# Minibinder design against a bacterial calcineurin-like phosphoesterase domain-containing protein

Target sequence: MRLGIFSDTHANYEALSAVLESYRHERIDVYYCLGDTVGYGGSPNECADLVRKVAKKTILGNHDAAVAGRMDYSYYYEAARQALDTHAAMLSSENAAWLRSLTYQEKLTDINVDLCHGSPVRLEEFEYIFAPEQARECLPMWNELGHITLIGHSHLCKVFALTPNSVEELPAVDFQLEQGRKYIVSVGSVGQPRDYDNRASYTVYDSDTKRFEFKRVEYDIETAAEKVLRAKLERNFAHRLYIGV

Starting binder sequence: RLTIEQLAKRKYEAVDRYEASGETPAAREEFEAEVDELFRQMGGGVSGNTTAEEKDTIRDVAERVEEILRR

This is the structural model for those sequences.
């Protein structure tokens, strides 16, 4: 079964549309979204509508939780708080209810795939994993982990190979899962890449062959950036889209 | 056309002009339009092949422009 796994759309409709068009060439059987459908961007309803329609399951991200009233975000820096407040005001009642209904985790036990937004340790805390020492915190739960755990949140593409006693960071390129190791993979961001590549990030996992692939697609960044400014969000959120930060 | 380094230099020059202007509302509007365009142009040179030196340059200028915009 071929899974399309994408995350951190962040209300970037042009990026999401390009990703879904690009997926049409990948023979995807089922889609999963790892959260942060909203926040930062100019198109929260359009993205929520489209993700809800396409994804079999969507995981709750921290921006989704904030907008849904499920998380305190008073400690977020001012620009991020403003974007979340704006999105909470903009969302339709249907999309707001949908975000409130999302879960922190999905375990696809038949194919040994775990889905969550941040670290699987303390799911509600949305802790980051973008370095080996952070992935090491998952070792005590080795027996509870699937063969592969797919995460978003950091907006970076990362691969960590785990044994019961160790973590090794692998290059964030296409790879084959091996028996005897478990993996934590950060899938990158559709709508706000932060690795100095301004193309939208998305991934494919084949559960039959155990092959994982990272993908990128160009999108209409200028229109996405203009929508950020038109929504009166922070100008830096438009600038970041051009430079992948 | 322009390199990331050349675009960063132009952004620092735009910051200098804005600070020298007395930071009036008219100067702010001109500064914003100029940096919007310079970031748009910079996007043409950003890719999976962006070098470590280029990444440092992008980060430095982006942080400086963000600081000015917060004023």
């Amino acid at each position: 079964m071929r899974l399309g796994i994408f995350s951190d759309t962040h209300a970037n409709y042009e990026a999401l549309s390009a990703v879904l068009e690009s997926y049409r060439h990948e023979r995807i059987d089922v889609y999963y979204c790892l959260g942060d459908t909203v926040g930062y961007g100019g198109s929260p309803n359009e993205c929520a509508d489209l993700v809800r329609k396409v994804a079999k399951k969507t995981i709750l991200g921290n921006h989704d939780a904030a907008v849904a009233g499920r998380m305190d975000y008073s400690y977020y820096y001012e620009a991020a708080r403003q974007a979340l407040d704006t999105h909470a005001a903009m969302l339709s009642s249907e999309n707001a209810a949908w975000l409130r209904s999302l879960t922190y985790q999905e375990k696809l036990t038949d194919i040994n795939v775990d889905l969550c937004h941040g670290s699987p340790v303390r799911l509600e805390e949305f802790e980051y994993i973008f370095a080996p020492e952070q992935a090491r915190e998952c070792l005590p739960m080795w027996n509870e982990l699937g063969h592969i755990t797919l995460i978003g949140h950091s907006h970076l593409c990362k691969v960590f190979a785990l044994t019961p006693n160790s973590v090794e960071e692998l290059p964030a390129v296409d790879f084959q899962l091996e028996q005897g190791r478990k993996y934590i993979v950060s899938v990158g961001s559709v709508g706000q890449p932060r690795d100095y590549d301004n193309r939208a990030s998305y991934t494919v996992y084949d559960s039959d062959t155990k092959r994982f692939e990272f993908k990128r697609v160009e999108y209409d960044i200028e229109t996405a950036a203009e929508k950020v400014l038109r929504a009166k969000l922070e100008r830096n959120f438009a600038h970041r889209l051009y430079i992948g930060v | 056309r322009l390199t990331i380094e050349q675009l960063a230099k132009r952004k620092y020059e735009a910051v200098d002009r804005y600070e020298a202007s007395g930071e009036t509302p008219a100067a702010r509007e001109e500064f914003e339009a100029e940096v919007d365009e310079l970031f748009r142009q910079m996007g043409g040179g950003v890719s999976g092949n962006t070098t470590a030196e280029e990444k440092d340059t992008i980060r430095d200028v982006a942080e400086r422009v963000e600081e000015i915009l917060r004023r």

The site combined a helical stretch of the target (R235, N236, H239, Y242, I243) with a loop running through Y196 and N198. The 71-residue binder met it with helix 2, helix 3 and their connecting loop. Below, residues numbered up to 71 are the binder's, and higher numbers are the target's.

All structures and binding outcomes here were computed, not measured. Each candidate was made from and compared with the parent sequence, the best design at that point.

## 1. Y12H/T57V

Y12H/T57V improved predicted binding and became the parent sequence. Neither position 12 in helix 1 nor position 57 in helix 3 kept a consistent target contact, before or after. Elsewhere, binder E66 gained a hydrogen bond to target N236, so the benefit may have been indirect.

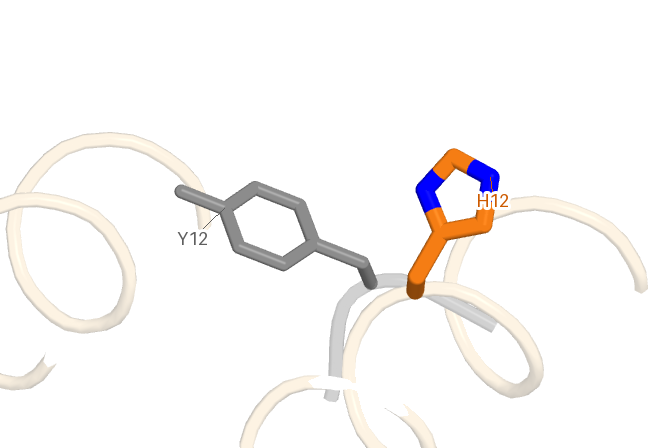
Y12H, with the old side chain gray and the new one orange; target residues, otherwise blue, are too distant to appear. The close-ups each come from a single predicted structure, whose polar contacts are dashed; a bond that most other predictions lack is treated as absent in the text.

## 2. F39M/R40E/G48L

F39M/R40E/G48L was computed to be strongly unfavorable, and the binder could not be placed reliably. In the parent, helix 2 rested F39 against target H239, Y242 and I243, and R40 against Y242, while loop residue G48 grazed Y196 and D197. The lost ring, reversed charge or bulkier loop could each have contributed.

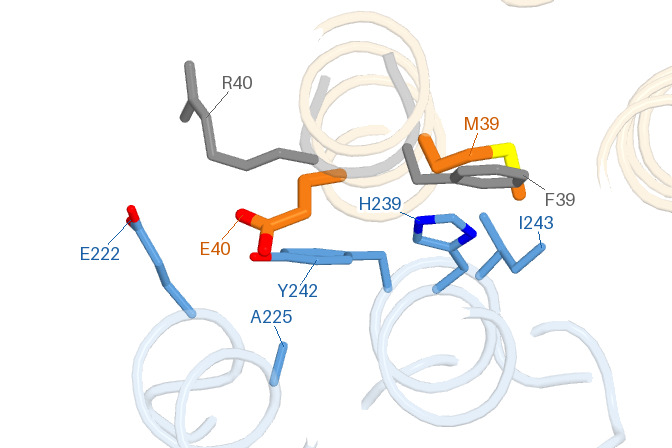
R40E and F39M overlaid on the parent pose, near target E222, H239, Y242 and I243.

## 3. I58R/R59L/R70M

With I58R/R59L/R70M, the modelled interaction got much weaker. In helix 3, I58 had packed against target Y196 and I243, whereas arginine only brushed I243, plausibly because a charge suits this nonpolar patch poorly. The other mutations removed hydrogen bonds from R59 to target Y196 and from R70 to target Y77.

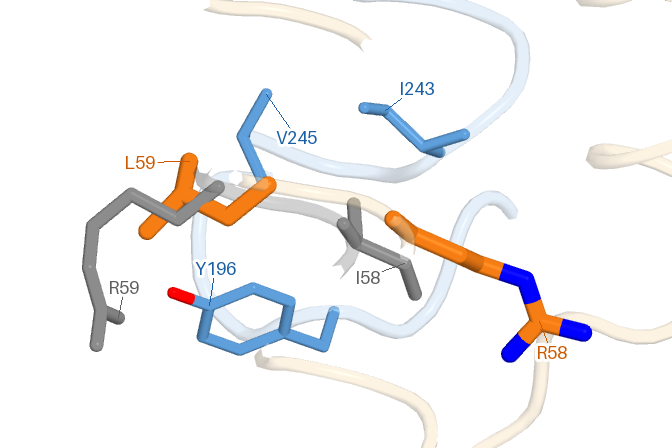
I58R and R59L beside target Y196, I243 and V245.

## 4. V35Y/R40Y

V35Y/R40Y underperformed in silico. These helix 2 positions had contacted target H239 and Y242, respectively, but the binder now sat differently. Y35 hydrogen-bonded to target E78 and E234, while Y40 bonded to N236 and lay against V245. The new contacts apparently did not make up for leaving the original arrangement.

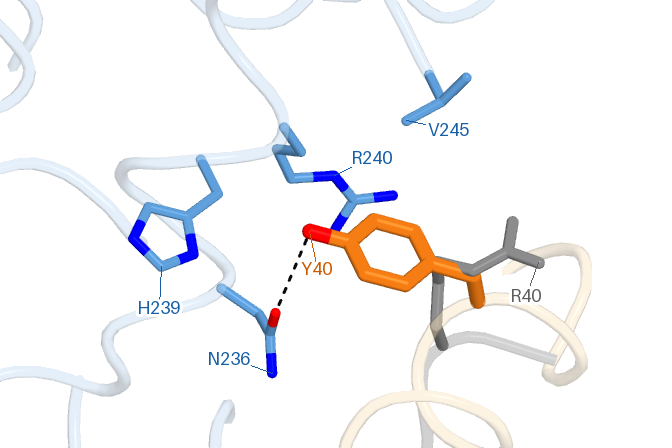
R40Y near target N236 and V245, with the parent overlaid on the new pose.

## 5. K55A/I58V

Predicted binding was greatly reduced by K55A/I58V, and no dependable pose emerged. Both helix 3 residues had leaned on target Y196, with I58 also reaching I243. Shortening them together probably removed too much packing around the tyrosine.

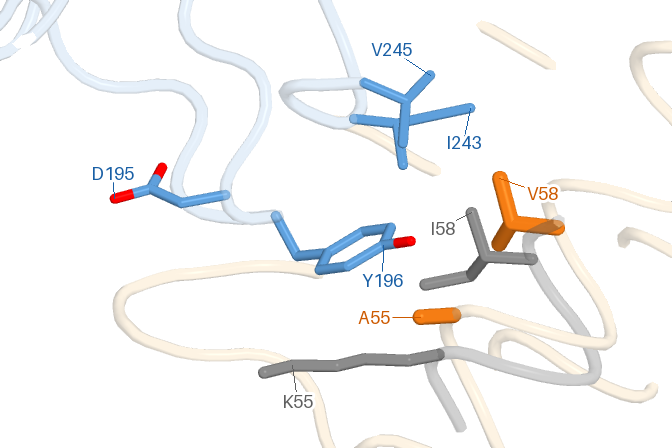
I58V and K55A with target Y196 and I243.

## 6. V46H/K55V

V46H/K55V made the modelled interaction far weaker. Loop residue V46 had nestled against target Y196 and I243, but histidine instead met R199 and hydrogen-bonded to E218. V55 still contacted Y196, which suggested, without proving, that the loop mutation was the costlier one.

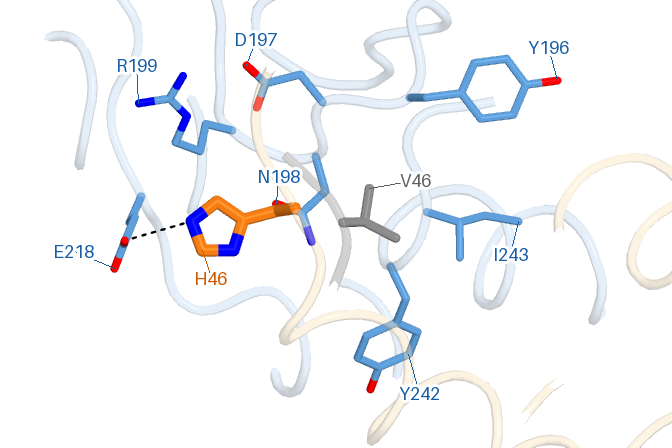
V46H among target Y196, R199, E218 and I243.

## 7. E32R/S47T/G48L

E32R/S47T/G48L underperformed badly in silico, leaving the binder's placement uncertain. E32 in helix 2 had formed a salt bridge with target R235, which an arginine would be expected to repel. S47 and G48 had only skimmed Y196 and D197, though replacing glycine could also have strained the loop.

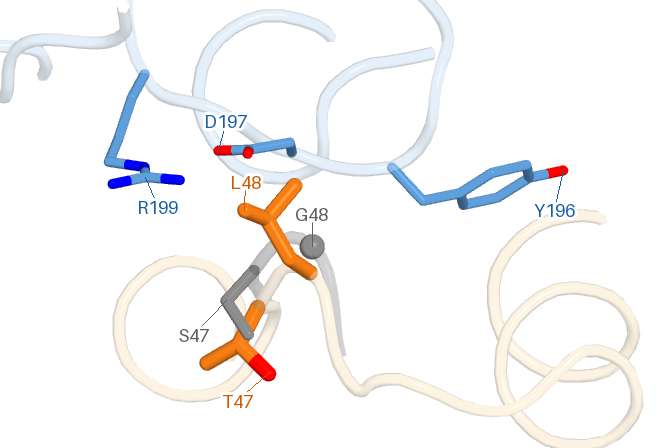
G48L and S47T superimposed on the parent pose, beside target Y196, D197 and R199.

## 8. F39M/S47T/K55L

F39M/S47T/K55L was computed to be unfavorable. M39 retained contact with target H239, Y242 and I243, and L55 with Y196. T47 and V46 gained backbone hydrogen bonds to R199 and N198, respectively, while E66 traded its hydrogen bond to N236 for a backbone one. These contacts did not readily explain the decline.

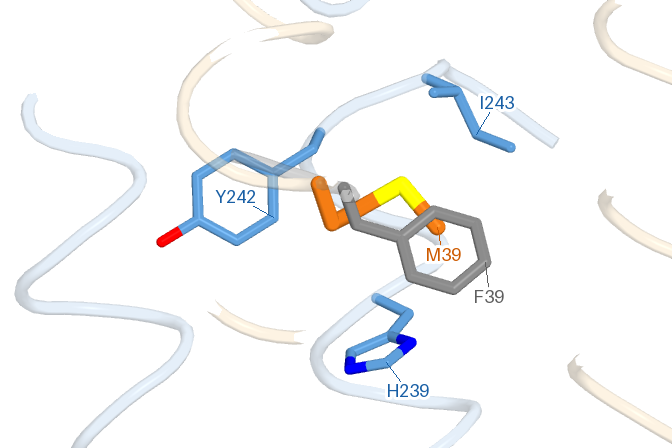
F39M against target H239, Y242 and I243.

## 9. V46N/E66Q

V46N/E66Q sharply reduced predicted binding. N46 hydrogen-bonded to target N198 and the I243 backbone but lost valine's packing on Y196. In helix 3, Q66 stayed against N236 without glutamate's hydrogen bond. The added polar contacts seemingly could not offset these losses.

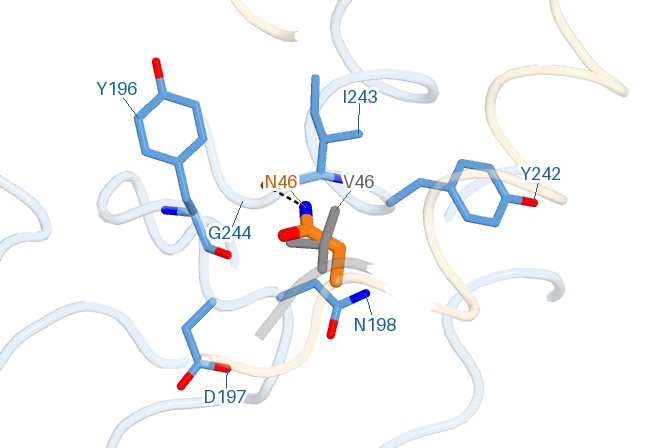
V46N with target Y196, N198 and I243.

## 10. E5R/S21A/K55Q

E5R/S21A/K55Q outperformed the parent sequence in silico and replaced it. Positions 5 and 21 in helix 1 had no lasting target contact, and Q55 lay against Y196 as lysine had, but without the charge. Binder V46 and S47 gained backbone hydrogen bonds to target N198 and R199, respectively. A better-seated loop may have helped, though no single mutation could be credited.

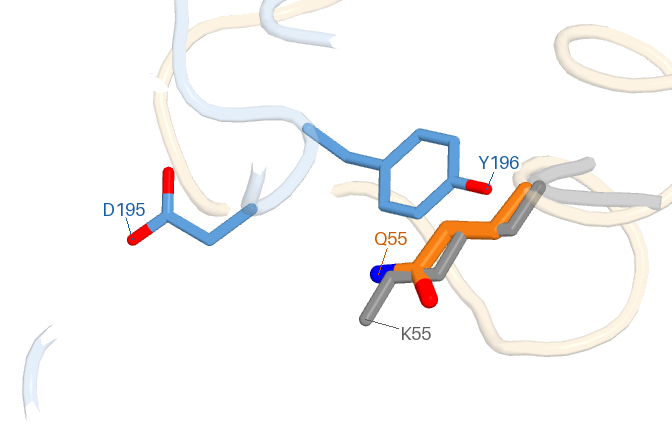
K55Q beside target D195 and Y196.

## 11. Q55A/E66R

The modelled interaction got far weaker with Q55A/E66R, which yielded no trustworthy pose. Q55 had contacted target Y196, and E66 had contacted N236. Alanine offered less packing surface, and arginine may have been repelled by nearby target R235 and R240.

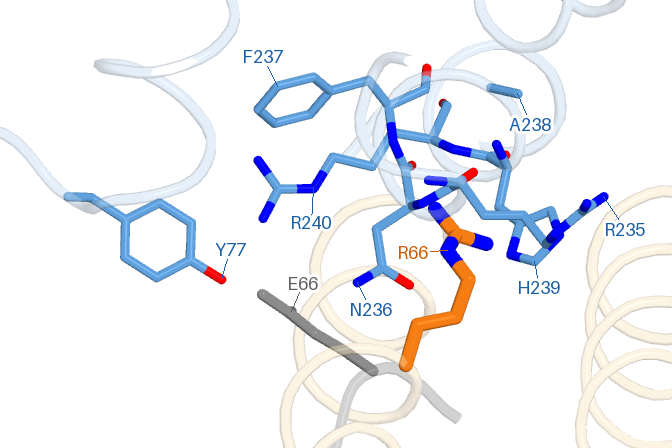
E66R overlaid on the parent pose, near target R235, N236 and R240.

## 12. K11L/Q55K/V57T

K11L/Q55K/V57T was computed to be highly unfavorable, despite restoring two starting residues. K55 still met target Y196, and positions 11 and 57 had no persistent contact. Binder R40 shifted from Y242 to E222, and the loop exchanged S47's backbone hydrogen bond to R199 for one from G48 to D197. The size of the loss was not evident from these shifts.

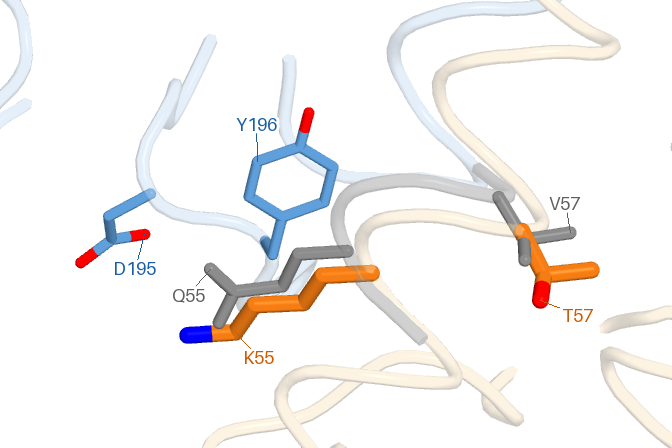
Q55K and V57T with target D195 and Y196.

## 13. Q6E/V15A/G45S

Predicted binding was improved by Q6E/V15A/G45S, which was carried forward as the parent sequence. Positions 6 and 15 in helix 1 and position 45 at the end of helix 2 made no regular target contact in either form. Binder R40 gained packing against target E222, hinting at an indirect adjustment of the fit.

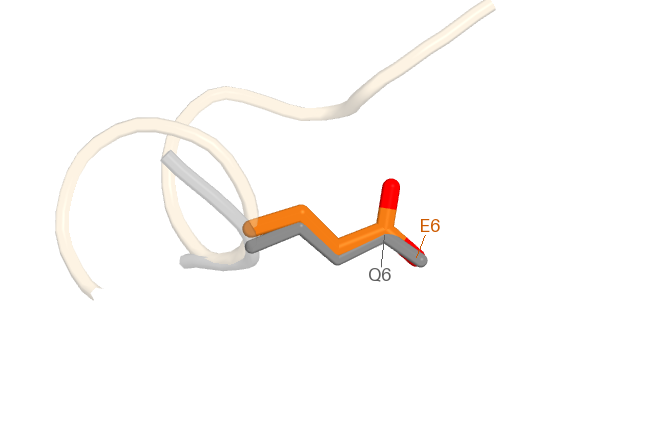
Q6E, with no target residue near enough to show.

## 14. V35H/R40F

V35H/R40F underperformed by a wide margin in silico, with no reliable docked arrangement. V35 had only grazed target H239, while R40 lay against E222 and Y242. Phenylalanine removed a positive charge beside the acidic E222, and histidine may have crowded the interface.

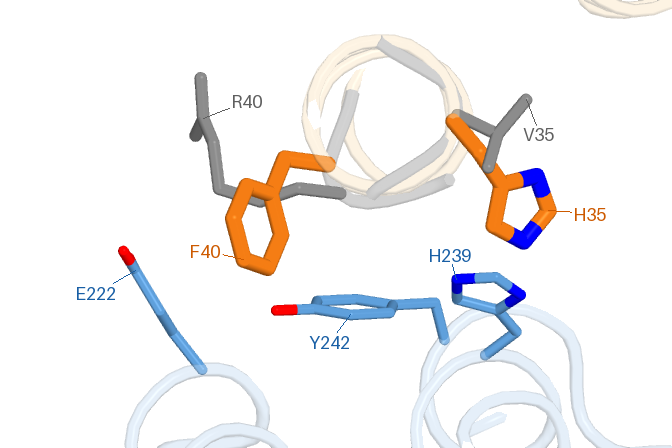
R40F and V35H placed on the parent pose, with target E222, H239 and Y242.

## 15. D36S/L69T

D36S/L69T left predicted binding much reduced. In helix 2, S36 preserved the hydrogen bond to target H239 but lost aspartate's salt bridge and packing with R235. In helix 3, T69 only brushed R235, where leucine had packed. Both mutations thus loosened contact with the same arginine, a likely cause.

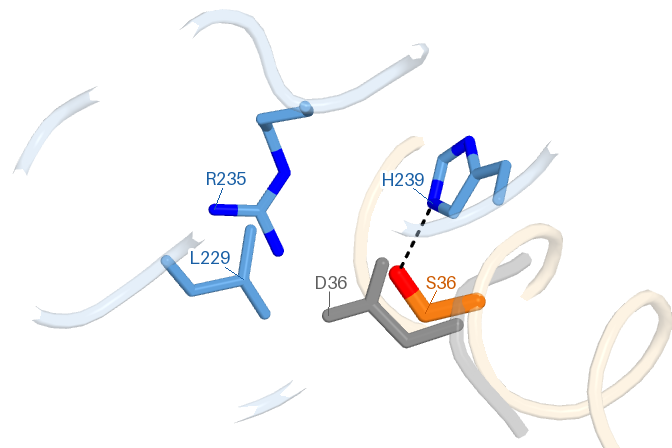
D36S near target L229, R235 and H239.

## 16. R40E/G44A

R40E/G44A was computed to be very unfavorable, and its pose was unresolved. Glutamate in place of R40, which had contacted target E222 and Y242, could have repelled E222. G44 had no stable contact, but alanine might have disturbed the end of helix 2.

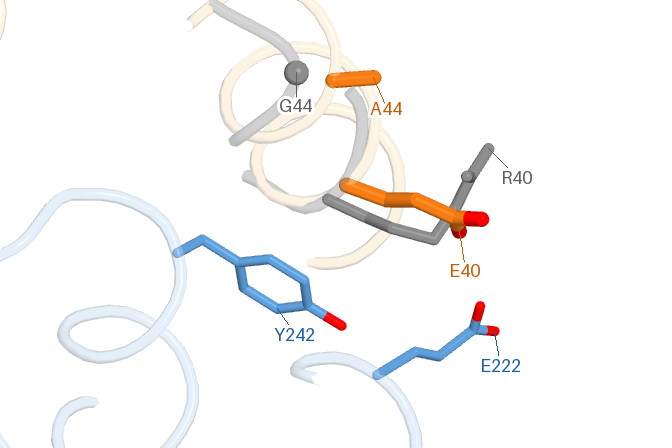
R40E and G44A overlaid on the parent pose, beside target E222 and Y242.

## 17. E32R/V46M/E66M

With E32R/V46M/E66M, the modelled interaction became much weaker. R32 put a positive charge beside target R235 in place of a salt bridge. M46 kept contact with I243 but lost Y196 and the backbone bonds to N198. M66 still touched N236 but gave up the hydrogen bond to it and a salt bridge with R240. Any of these losses could have mattered.

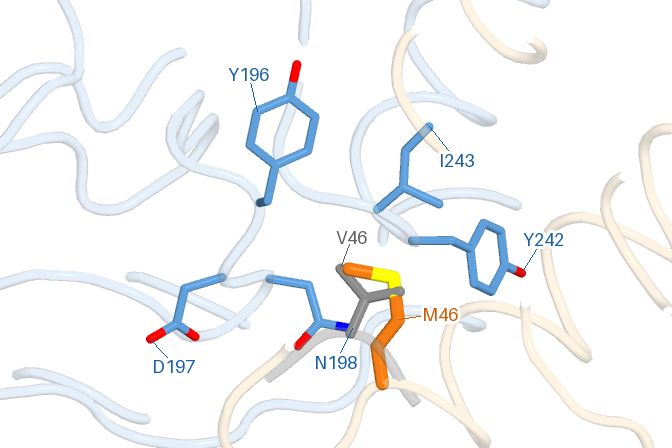
V46M among target Y196, N198 and I243.

## Final design

Candidate 13 was the best overall and far outperformed the start in silico. It carried E5R/Q6E/Y12H/V15A/S21A/G45S/K55Q/T57V.

Final binder sequence: RLTIRELAKRKHEAADRYEAAGETPAAREEFEAEVDELFRQMGGSVSGNTTAEEQDVIRDVAERVEEILRR

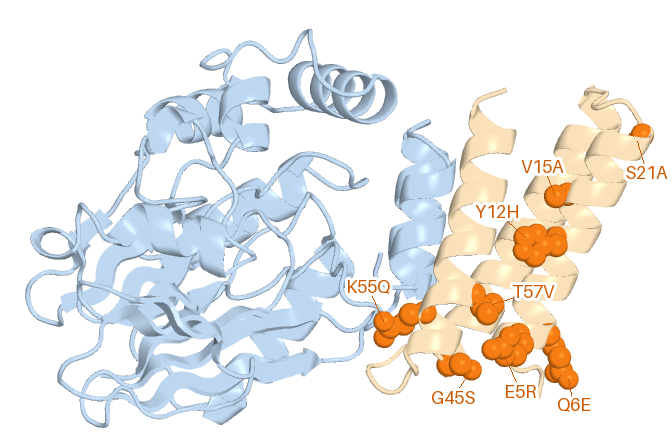
The final complex, with the target pale blue, the binder pale orange and side chains differing from the start as orange spheres.

## What the target wants from a binder

The predictions favored acidic binder residues facing the target's arginines: E32 and D36 at R235, supported by L69 packing, and E66 at N236 and R240. They also favored nonpolar F39, M42, V46 and I58 around target I243, with V46, I58 and Q55 covering Y196. Binder R40 against E222 and Y242, R70 at Y77, and backbone hydrogen bonds to N198 extended the interface.

The predictions disfavored candidates that removed those acids, replaced R40, put polar or longer side chains at 46 or 58, or introduced alanine at 55 or leucine at 48. Predicted gains came with the central contacts preserved and most mutations away from the interface. Because every candidate combined mutations, these preferences for individual positions remain inferences.